# A nanobody at the surface of a CAP domain

The starting design is a nanobody modelled against a CAP domain-containing protein, which it meets mainly through CDR3, with help from CDR2. Structures and outcomes alike come from computation, with no assay behind them.

Target sequence: MWSCKLEAAAESHSQDMAANDYFSHTGPNGAGIEQRVDNQDYVWQAVGENIAAGHTSVSAMVGGWLESPGHCRHIMNDTFTEMGMAKAEDSESRYSTYWTQTLGNPR

Starting nanobody: QVQLQESGGGLVQAGGSLRLSCAASGRTDSIRTMGWFRQAPGKEREFVAAILLSDGRTYDADSVKGRFAISRDNAKNTVYLQMNSLKPEDTAVYYCAASGLFLRTGRESFFDYWGQGTQVTVSS

A model of the two together, with the target as the first chain:
Amino acid sequence: MWSCKLEAAAESHSQDMAANDYFSHTGPNGAGIEQRVDNQDYVWQAVGENIAAGHTSVSAMVGGWLESPGHCRHIMNDTFTEMGMAKAEDSESRYSTYWTQTLGNPR
Amino acid sequence: QVQLQESGGGLVQAGGSLRLSCAASGRTDSIRTMGWFRQAPGKEREFVAAILLSDGRTYDADSVKGRFAISRDNAKNTVYLQMNSLKPEDTAVYYCAASGLFLRTGRESFFDYWGQGTQVTVSS
Repeated sequence: MWSCKLEAAAESHSQDMAANDYFSHTGPNGAGIEQRVDNQDYVWQAVGENIAAGHTSVSAMVGGWLESPGHCRHIMNDTFTEMGMAKAEDSESRYSTYWTQTLGNPR
Repeated sequence: QVQLQESGGGLVQAGGSLRLSCAASGRTDSIRTMGWFRQAPGKEREFVAAILLSDGRTYDADSVKGRFAISRDNAKNTVYLQMNSLKPEDTAVYYCAASGLFLRTGRESFFDYWGQGTQVTVSS
């Protein structure tokens, strides 16, 4: 099921990666997914995150995630009942496009 | 891919203290949550405490609140369970558990990796 709060957390991270030209689950200030979802007032039991960069389509991005054991584990994990996803672009950045998928099991 | 090894179990008198350790090895960079469960003879395994490795936030079961404290040493890939004011009811095999997910729940099914267990026996 789609969550607007998880989407907002994903958007915040994608925009941060694009604007600051990095590719990591952890931002320059040390912030991770738990802080990003807390900032959206998402009340959770479990959260997880997939990120990707350089893809121009959702199907290419998802295909890459399914071939990665860590990303595939998150996608195939039946623990998560909600998700949100967002893209950000910055032509000045190394990868140009940045995607974040935020997965959740609410409280 | 992740191995967990408990240590520090043993026999202790009621009112005493014991500190358990759990060292993680293997692909430890993928672990986000570590915790402790316990199983007394003839009972189901129950949640004790857990910690988020990223920021050190903890949560614990009501039955041990105020008596047990979980902590971490990320440099050693190790978590500890400090058990104080022990009671005979605390007698159990204690299991270290870990997850690649950020967890704020004691649901056993959310933990993917498990240690072999260490026996704690509290005598009256």

Numbering runs sequentially along each chain, without an antibody scheme. CDR3 lies along a target strand, where the binder's F102 and R104 form backbone hydrogen bonds with target V47 and Q45. Binder L101, L103, T105 and F110 rest on that strand and a nearby loop. In CDR2, S54 hydrogen-bonds to target E34, and R57 forms a salt bridge with target D38.

Every swap is in the binder, and each mutant is compared with the template, the best design so far.

## CDR3 along the target strand

With T105->N, binding is predicted to drop. Threonine both hydrogen-bonds to target Q45 and packs against it. Asparagine can also form hydrogen bonds but lacks the branch and methyl group, which may matter for fit. The mutant cannot be placed reliably, so the template stays.

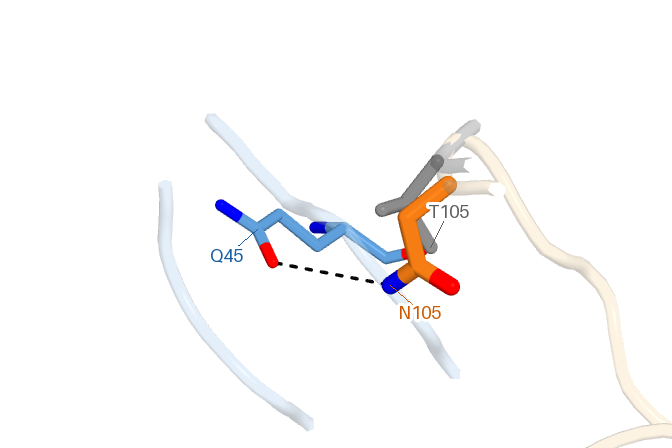
T105->N beside target Q45, with the old side chain gray, the new one orange and target residues blue. Only one of the repeated predictions is pictured each time, with dashes for its possible hydrogen bonds; the text goes by what most predictions agree on, which may be fewer bonds.

L103->I, placed in the template, shifts predicted binding unfavorably. Leucine lies against target A46, and isoleucine moves the side chain's branch closer to the backbone. No dependable arrangement emerges to show what that does here, and the swap is dropped.

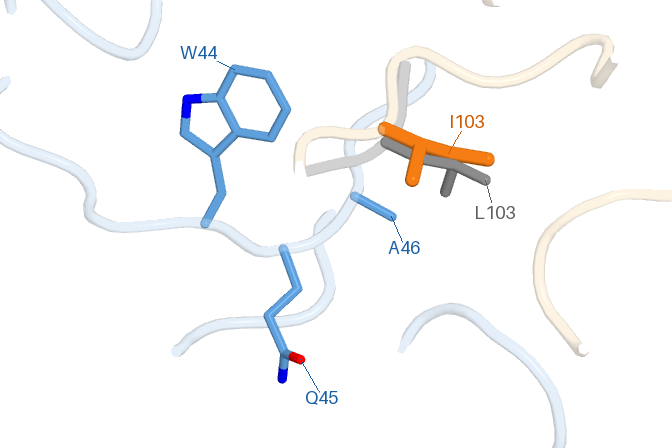
L103->I near target W44, Q45 and A46.

For binding, L103->M presumably makes the binder inferior to the template. Methionine is hydrophobic too, but longer and more flexible, and may cover target A46 less neatly. Its contacts cannot be read with confidence, and leucine stays.

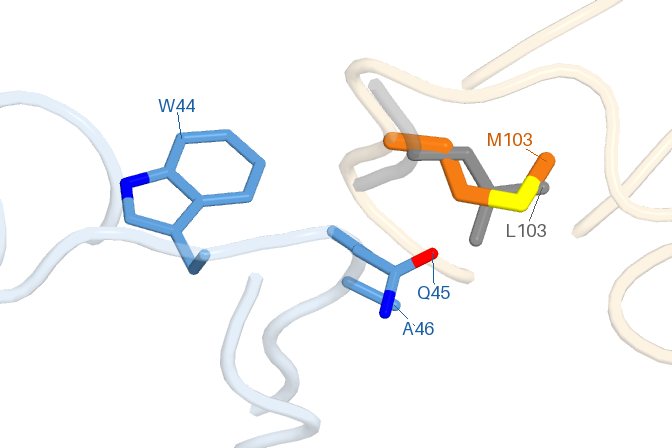
L103->M near target W44, Q45 and A46.

Applied to the template, F110->Y is predicted to disfavor binding. Phenylalanine rests on target A46 and T79. Tyrosine adds a hydroxyl that needs room and a polar partner, either of which could be lacking. The modelled complex is too uncertain to tell, and the swap is discarded.

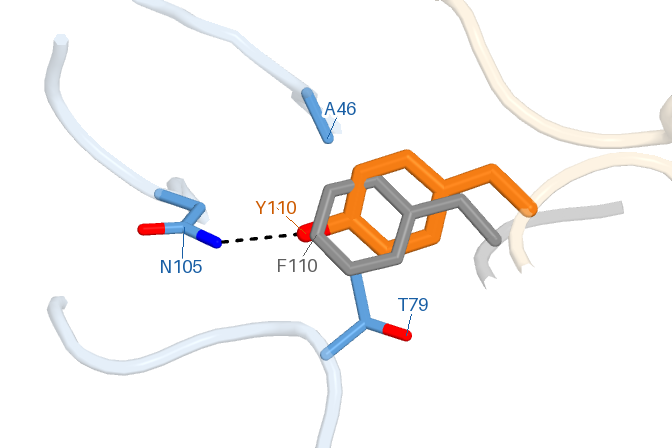
F110->Y near target A46, T79 and N105.

With L103->N, modelled binding falls. Asparagine offers a polar amide where leucine meets the methyl group of target A46, plausibly a poor match. Again the binder's position is unresolved, and the starting design remains the template.

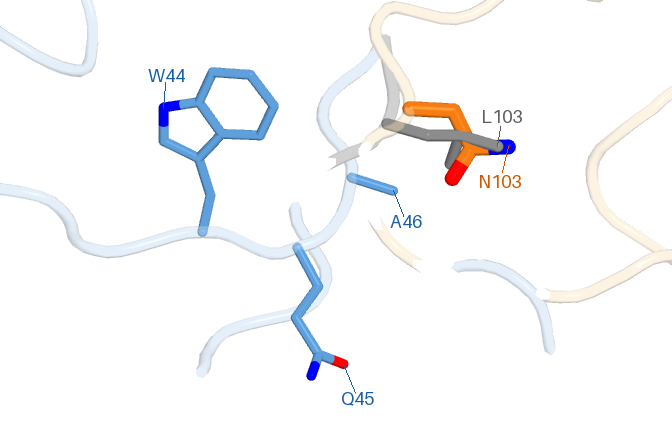
L103->N near target W44, Q45 and A46.

## The front of CDR3 and its neighbors

Placing L101->I in the template shifts predicted binding favorably. Both side chains pack on target T79 and F80, while binder F110 loses its contact with target A46. Isoleucine's early branch may steady the loop, though the contacts do not explain the gain. This mutant becomes the template.

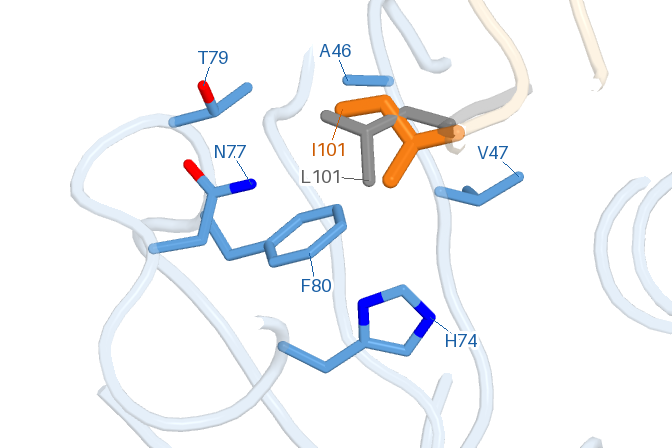
L101->I among target A46, V47, H74, T79 and F80.

Together, G100->R and L103->I presumably leave binding on par with the template. Glycine only grazes target H74, whereas arginine brings a positive charge close to the positive target R73. Isoleucine trades packing on target A46 for glancing contact with the strand.

Elsewhere, binder R104 gains a hydrogen bond to the backbone of target W44, binder F110 regains target A46, and binder I101 leaves target T79. Gains and losses may cancel, and neither swap is kept.

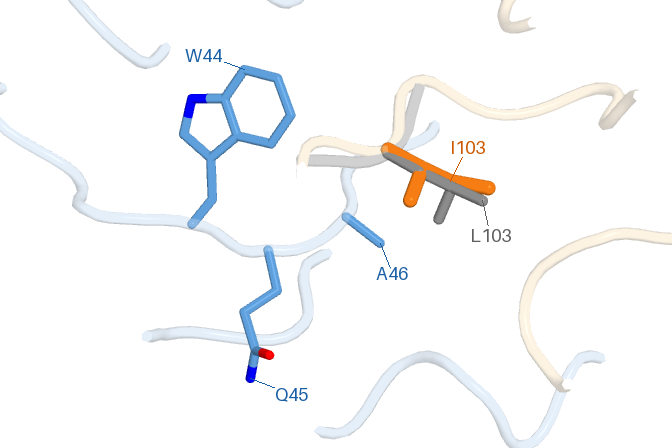
The L103->I swap of the double mutant, near target W44, Q45 and A46.

Applied alone to the template, G100->V is predicted to be about neutral for binding. Glycine's faint contact with target H74 gives way to a valine with no consistent partner. A hydrophobic side chain with nothing to cover would be expected to add little, and the template is unchanged.

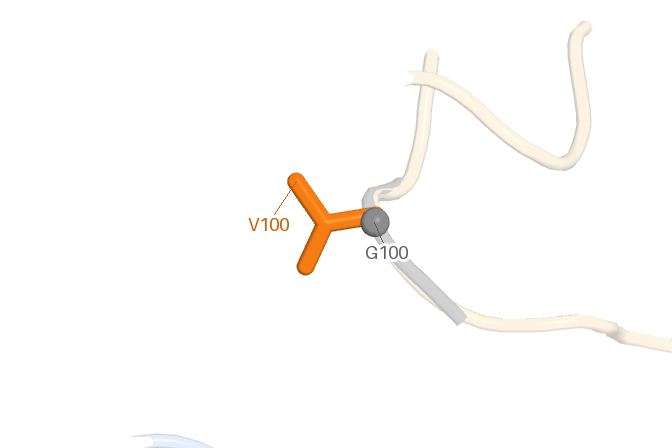
G100->V, with no target residue close enough to be drawn.

With F102->Q, predicted binding rises. Glutamine keeps the backbone hydrogen bond to target V47 and the packing on target I33, E34 and W44, but no longer packs on V47. Binder F110 returns to target A46, while binder R57 loses its salt bridge with target D38. A slimmer, flexible side chain may fit this partly polar site better than a ring. The swap is carried forward.

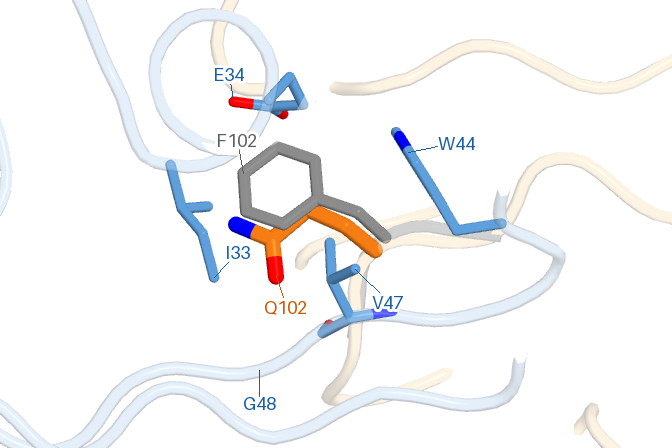
F102->Q among target I33, E34, W44, V47 and G48.

G100->V, now placed in the template carrying Q102, shifts predicted binding favorably. Where glycine merely brushes target H74, valine packs on target G70 and H71. Binder I101 moves from target T79 to H74, and binder R104 loses its backbone hydrogen bond to target R107. In CDR2, D55 gains a hydrogen bond to target Q35, and R57 recovers its salt bridge.

Only position 102 distinguishes this mutant from the earlier valine mutant, so glutamine apparently lets the loop settle where valine can reach the helix. V100 joins the template.

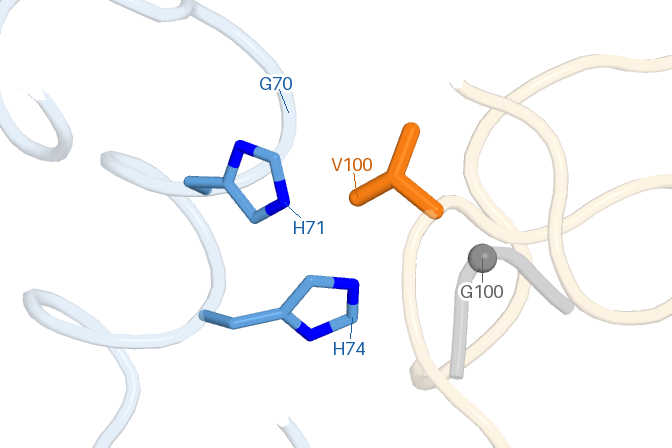
G100->V beside target G70, H71 and H74.

V100->A presumably makes the binder far inferior to the template at binding. Alanine gives up the packing on target G70 and H71 and only skims target R73 and H74. Binder I101 slips back from target H74 to T79, and binder S109 and F111 lose backbone hydrogen bonds to target R73. Binder R104 regains its bond to target R107, evidently too little to compensate. Valine's two methyl groups seem to brace the loop against the helix, and it stays.

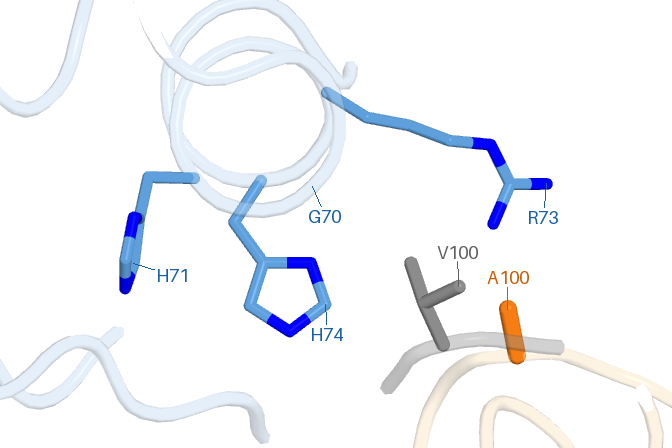
V100->A near target G70, H71, R73 and H74.

## CDR2 and the middle of CDR3

Applied together, S54->N and R104->T are predicted to favor binding. Asparagine preserves serine's hydrogen bond to target E34. Threonine gives up arginine's salt bridge with target D38 and packing on target Q45, but keeps the backbone pairing with Q45 and the packing on target W44. It adds a hydrogen bond to the W44 backbone and bonds to target R107 through both side chain and backbone.

Binder L52 now packs on target E34 and W44, and binder D55 on E34. A small hydroxyl-bearing residue may suit the neighborhood of a target arginine better than another positive charge, but the credit cannot be divided between the swaps. Both enter the template.

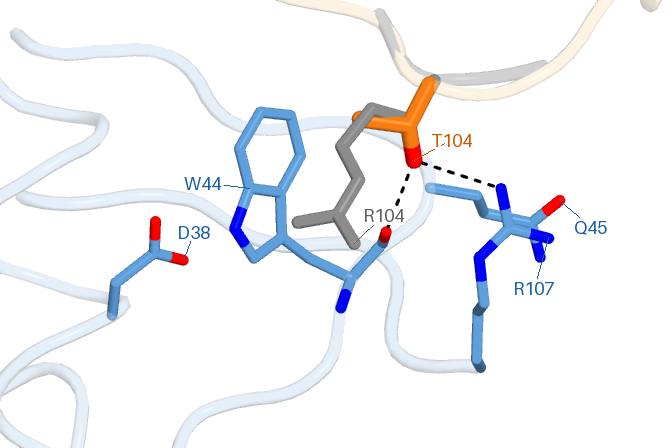
The R104->T swap of the double mutant, near target D38, W44, Q45 and R107.

## The middle and far end of CDR3

With D112->E, binding is predicted to drop. Aspartate forms a salt bridge with target R73 and both hydrogen-bonds to and packs on target H74. Glutamate has the same charge but holds no lasting contact. Binder V100 also loses target G70, binder I101 shifts from target H74 to T79, and binder D55 loses its bond to target Q35. One extra methylene probably puts the carboxylate out of register, so aspartate stays.

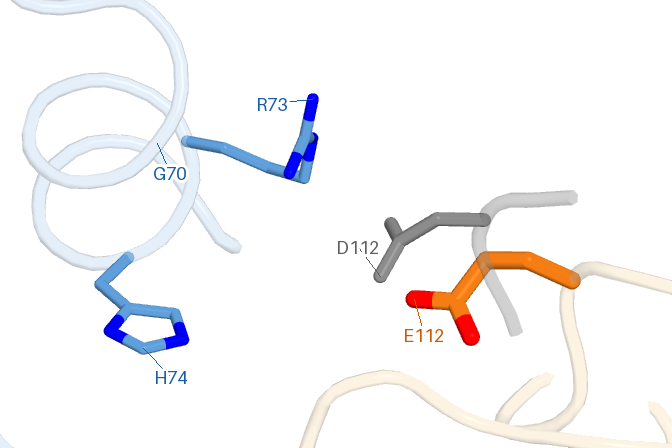
D112->E near target G70, R73 and H74.

F110->V, placed in the template, shifts modelled binding unfavorably. The ring's packing on target A46 and T79 is replaced by faint contact with target R73, H74 and T79. Valine is hydrophobic but seems too short to span the site, and it is not kept.

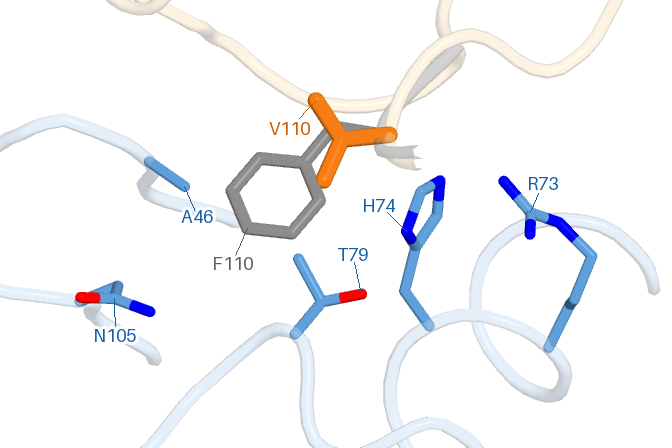
F110->V near target A46, R73, H74, T79 and N105.

For binding, T104->Y presumably leaves the binder far inferior to the template. Threonine ties together target W44, Q45 and R107. Tyrosine carries its hydroxyl at the end of a rigid ring, probably too far out to make the same bonds. With no trustworthy placement for the mutant, this remains an inference. Threonine stays.

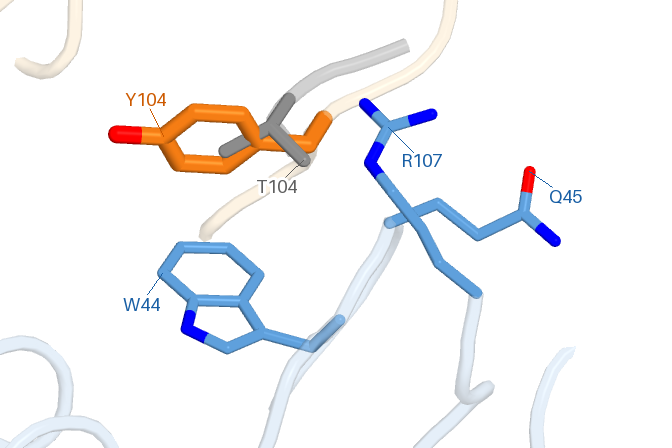
T104->Y, laid onto the template's pose, near target W44, Q45 and R107.

Applied to the template, F110->D is predicted to disfavor binding strongly. Aspartate loses the packing on target A46 and T79 and only brushes target R73, H74 and T79, forming no salt bridge. Binder N54 and D55 lose contacts with target E34, and binder T104 loses its backbone bond to target R107. An unpaired charge likely compounds the loss of the ring, and the swap is discarded.

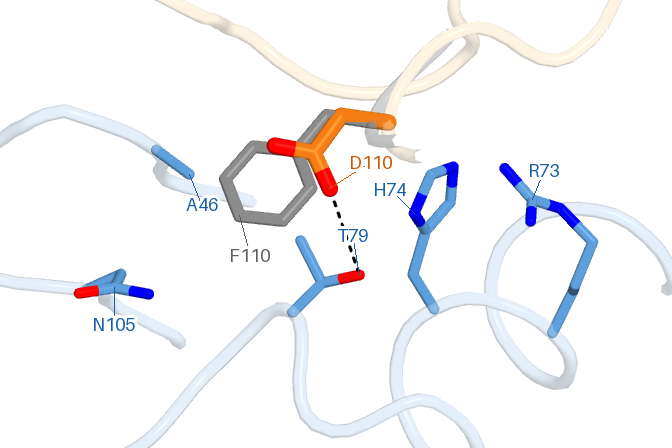
F110->D near target A46, R73, H74, T79 and N105.

## Around target E34 and W44

With Q102->Y, predicted binding drops sharply. In this template glutamine packs on target I33, E34, W44 and V47, and tyrosine keeps all of these along with the backbone bond to V47. Binder N54, D55 and R57 gain contacts with target E34, but D55 loses target Q35, and binder V100 leaves target G70 and H71. As with phenylalanine, a ring here seems to keep valine off the helix. Glutamine stays.

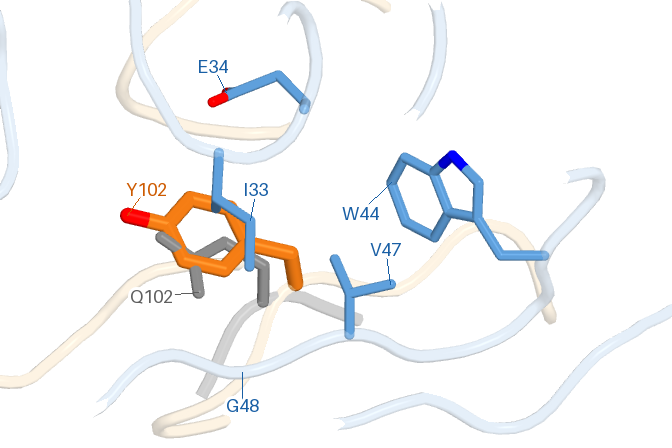
Q102->Y among target I33, E34, W44, V47 and G48.

L52->F, placed in the template, shifts predicted binding very unfavorably. Leucine packs on target E34 and W44, whereas phenylalanine keeps only W44. Binder Q102 gains a hydrogen bond to target E34 but stops packing on it and on target V47. The larger ring may crowd the place where the two binder loops meet, and leucine is retained.

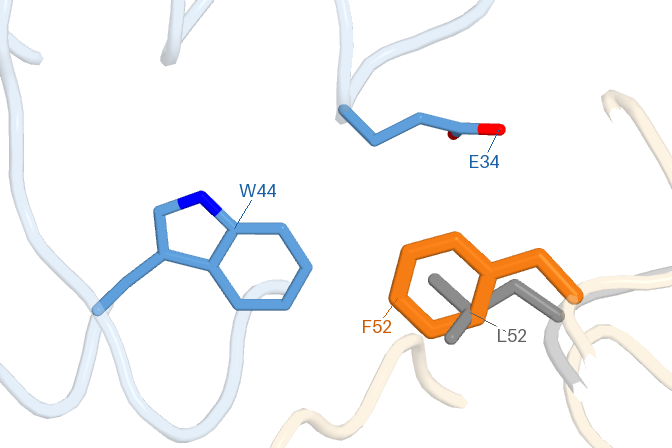
L52->F beside target E34 and W44.

## What the target asks of a binder

The best design overall carries S54->N, G100->V, L101->I, F102->Q and R104->T. Its interface is modelled with confidence, and it is predicted to bind far better than the starting design.

Final nanobody: QVQLQESGGGLVQAGGSLRLSCAASGRTDSIRTMGWFRQAPGKEREFVAAILLNDGRTYDADSVKGRFAISRDNAKNTVYLQMNSLKPEDTAVYYCAASVIQLTTGRESFFDYWGQGTQVTVSS

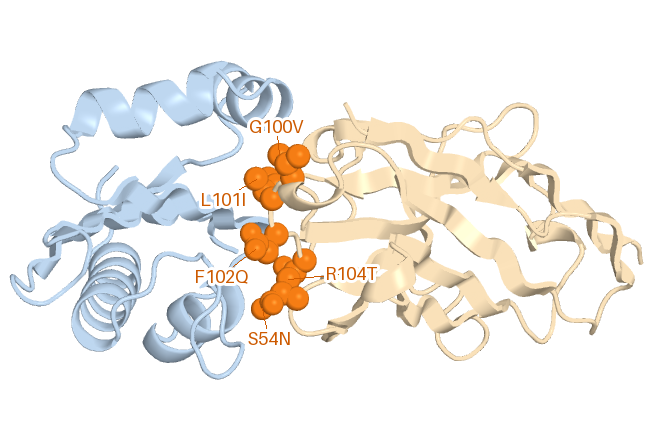
The final complex, with the target pale blue, the binder pale orange and the side chains that differ from the start as orange spheres.

The predictions favor a CDR3 that pairs its backbone with target Q45 and V47 while also reaching the helix bearing target G70 to H74. On the strand side, they favor glutamine at binder position 102 and threonines at 104 and 105, with leucine at 103 and phenylalanine at 110 covering target A46. On the helix side, they favor compact, branched hydrophobic residues, valine at 100 (given Q102) and isoleucine at 101, plus a short aspartate at 112 for target R73 and H74.

In CDR2, the favored design sets leucine at 52 against target E34 and W44. Binder N54, D55 and R57 make polar contacts with target E34, Q35 and D38, respectively, although N54 is never tested alone.

The predictions argue against aromatic rings at binder positions 52, 102 and 104, against shrinking V100, against lengthening D112, and against a hydroxylated, smaller or charged replacement for F110. Even conservative swaps can cost predicted binding here, and the worth of a side chain can depend on how its neighbors seat the loop.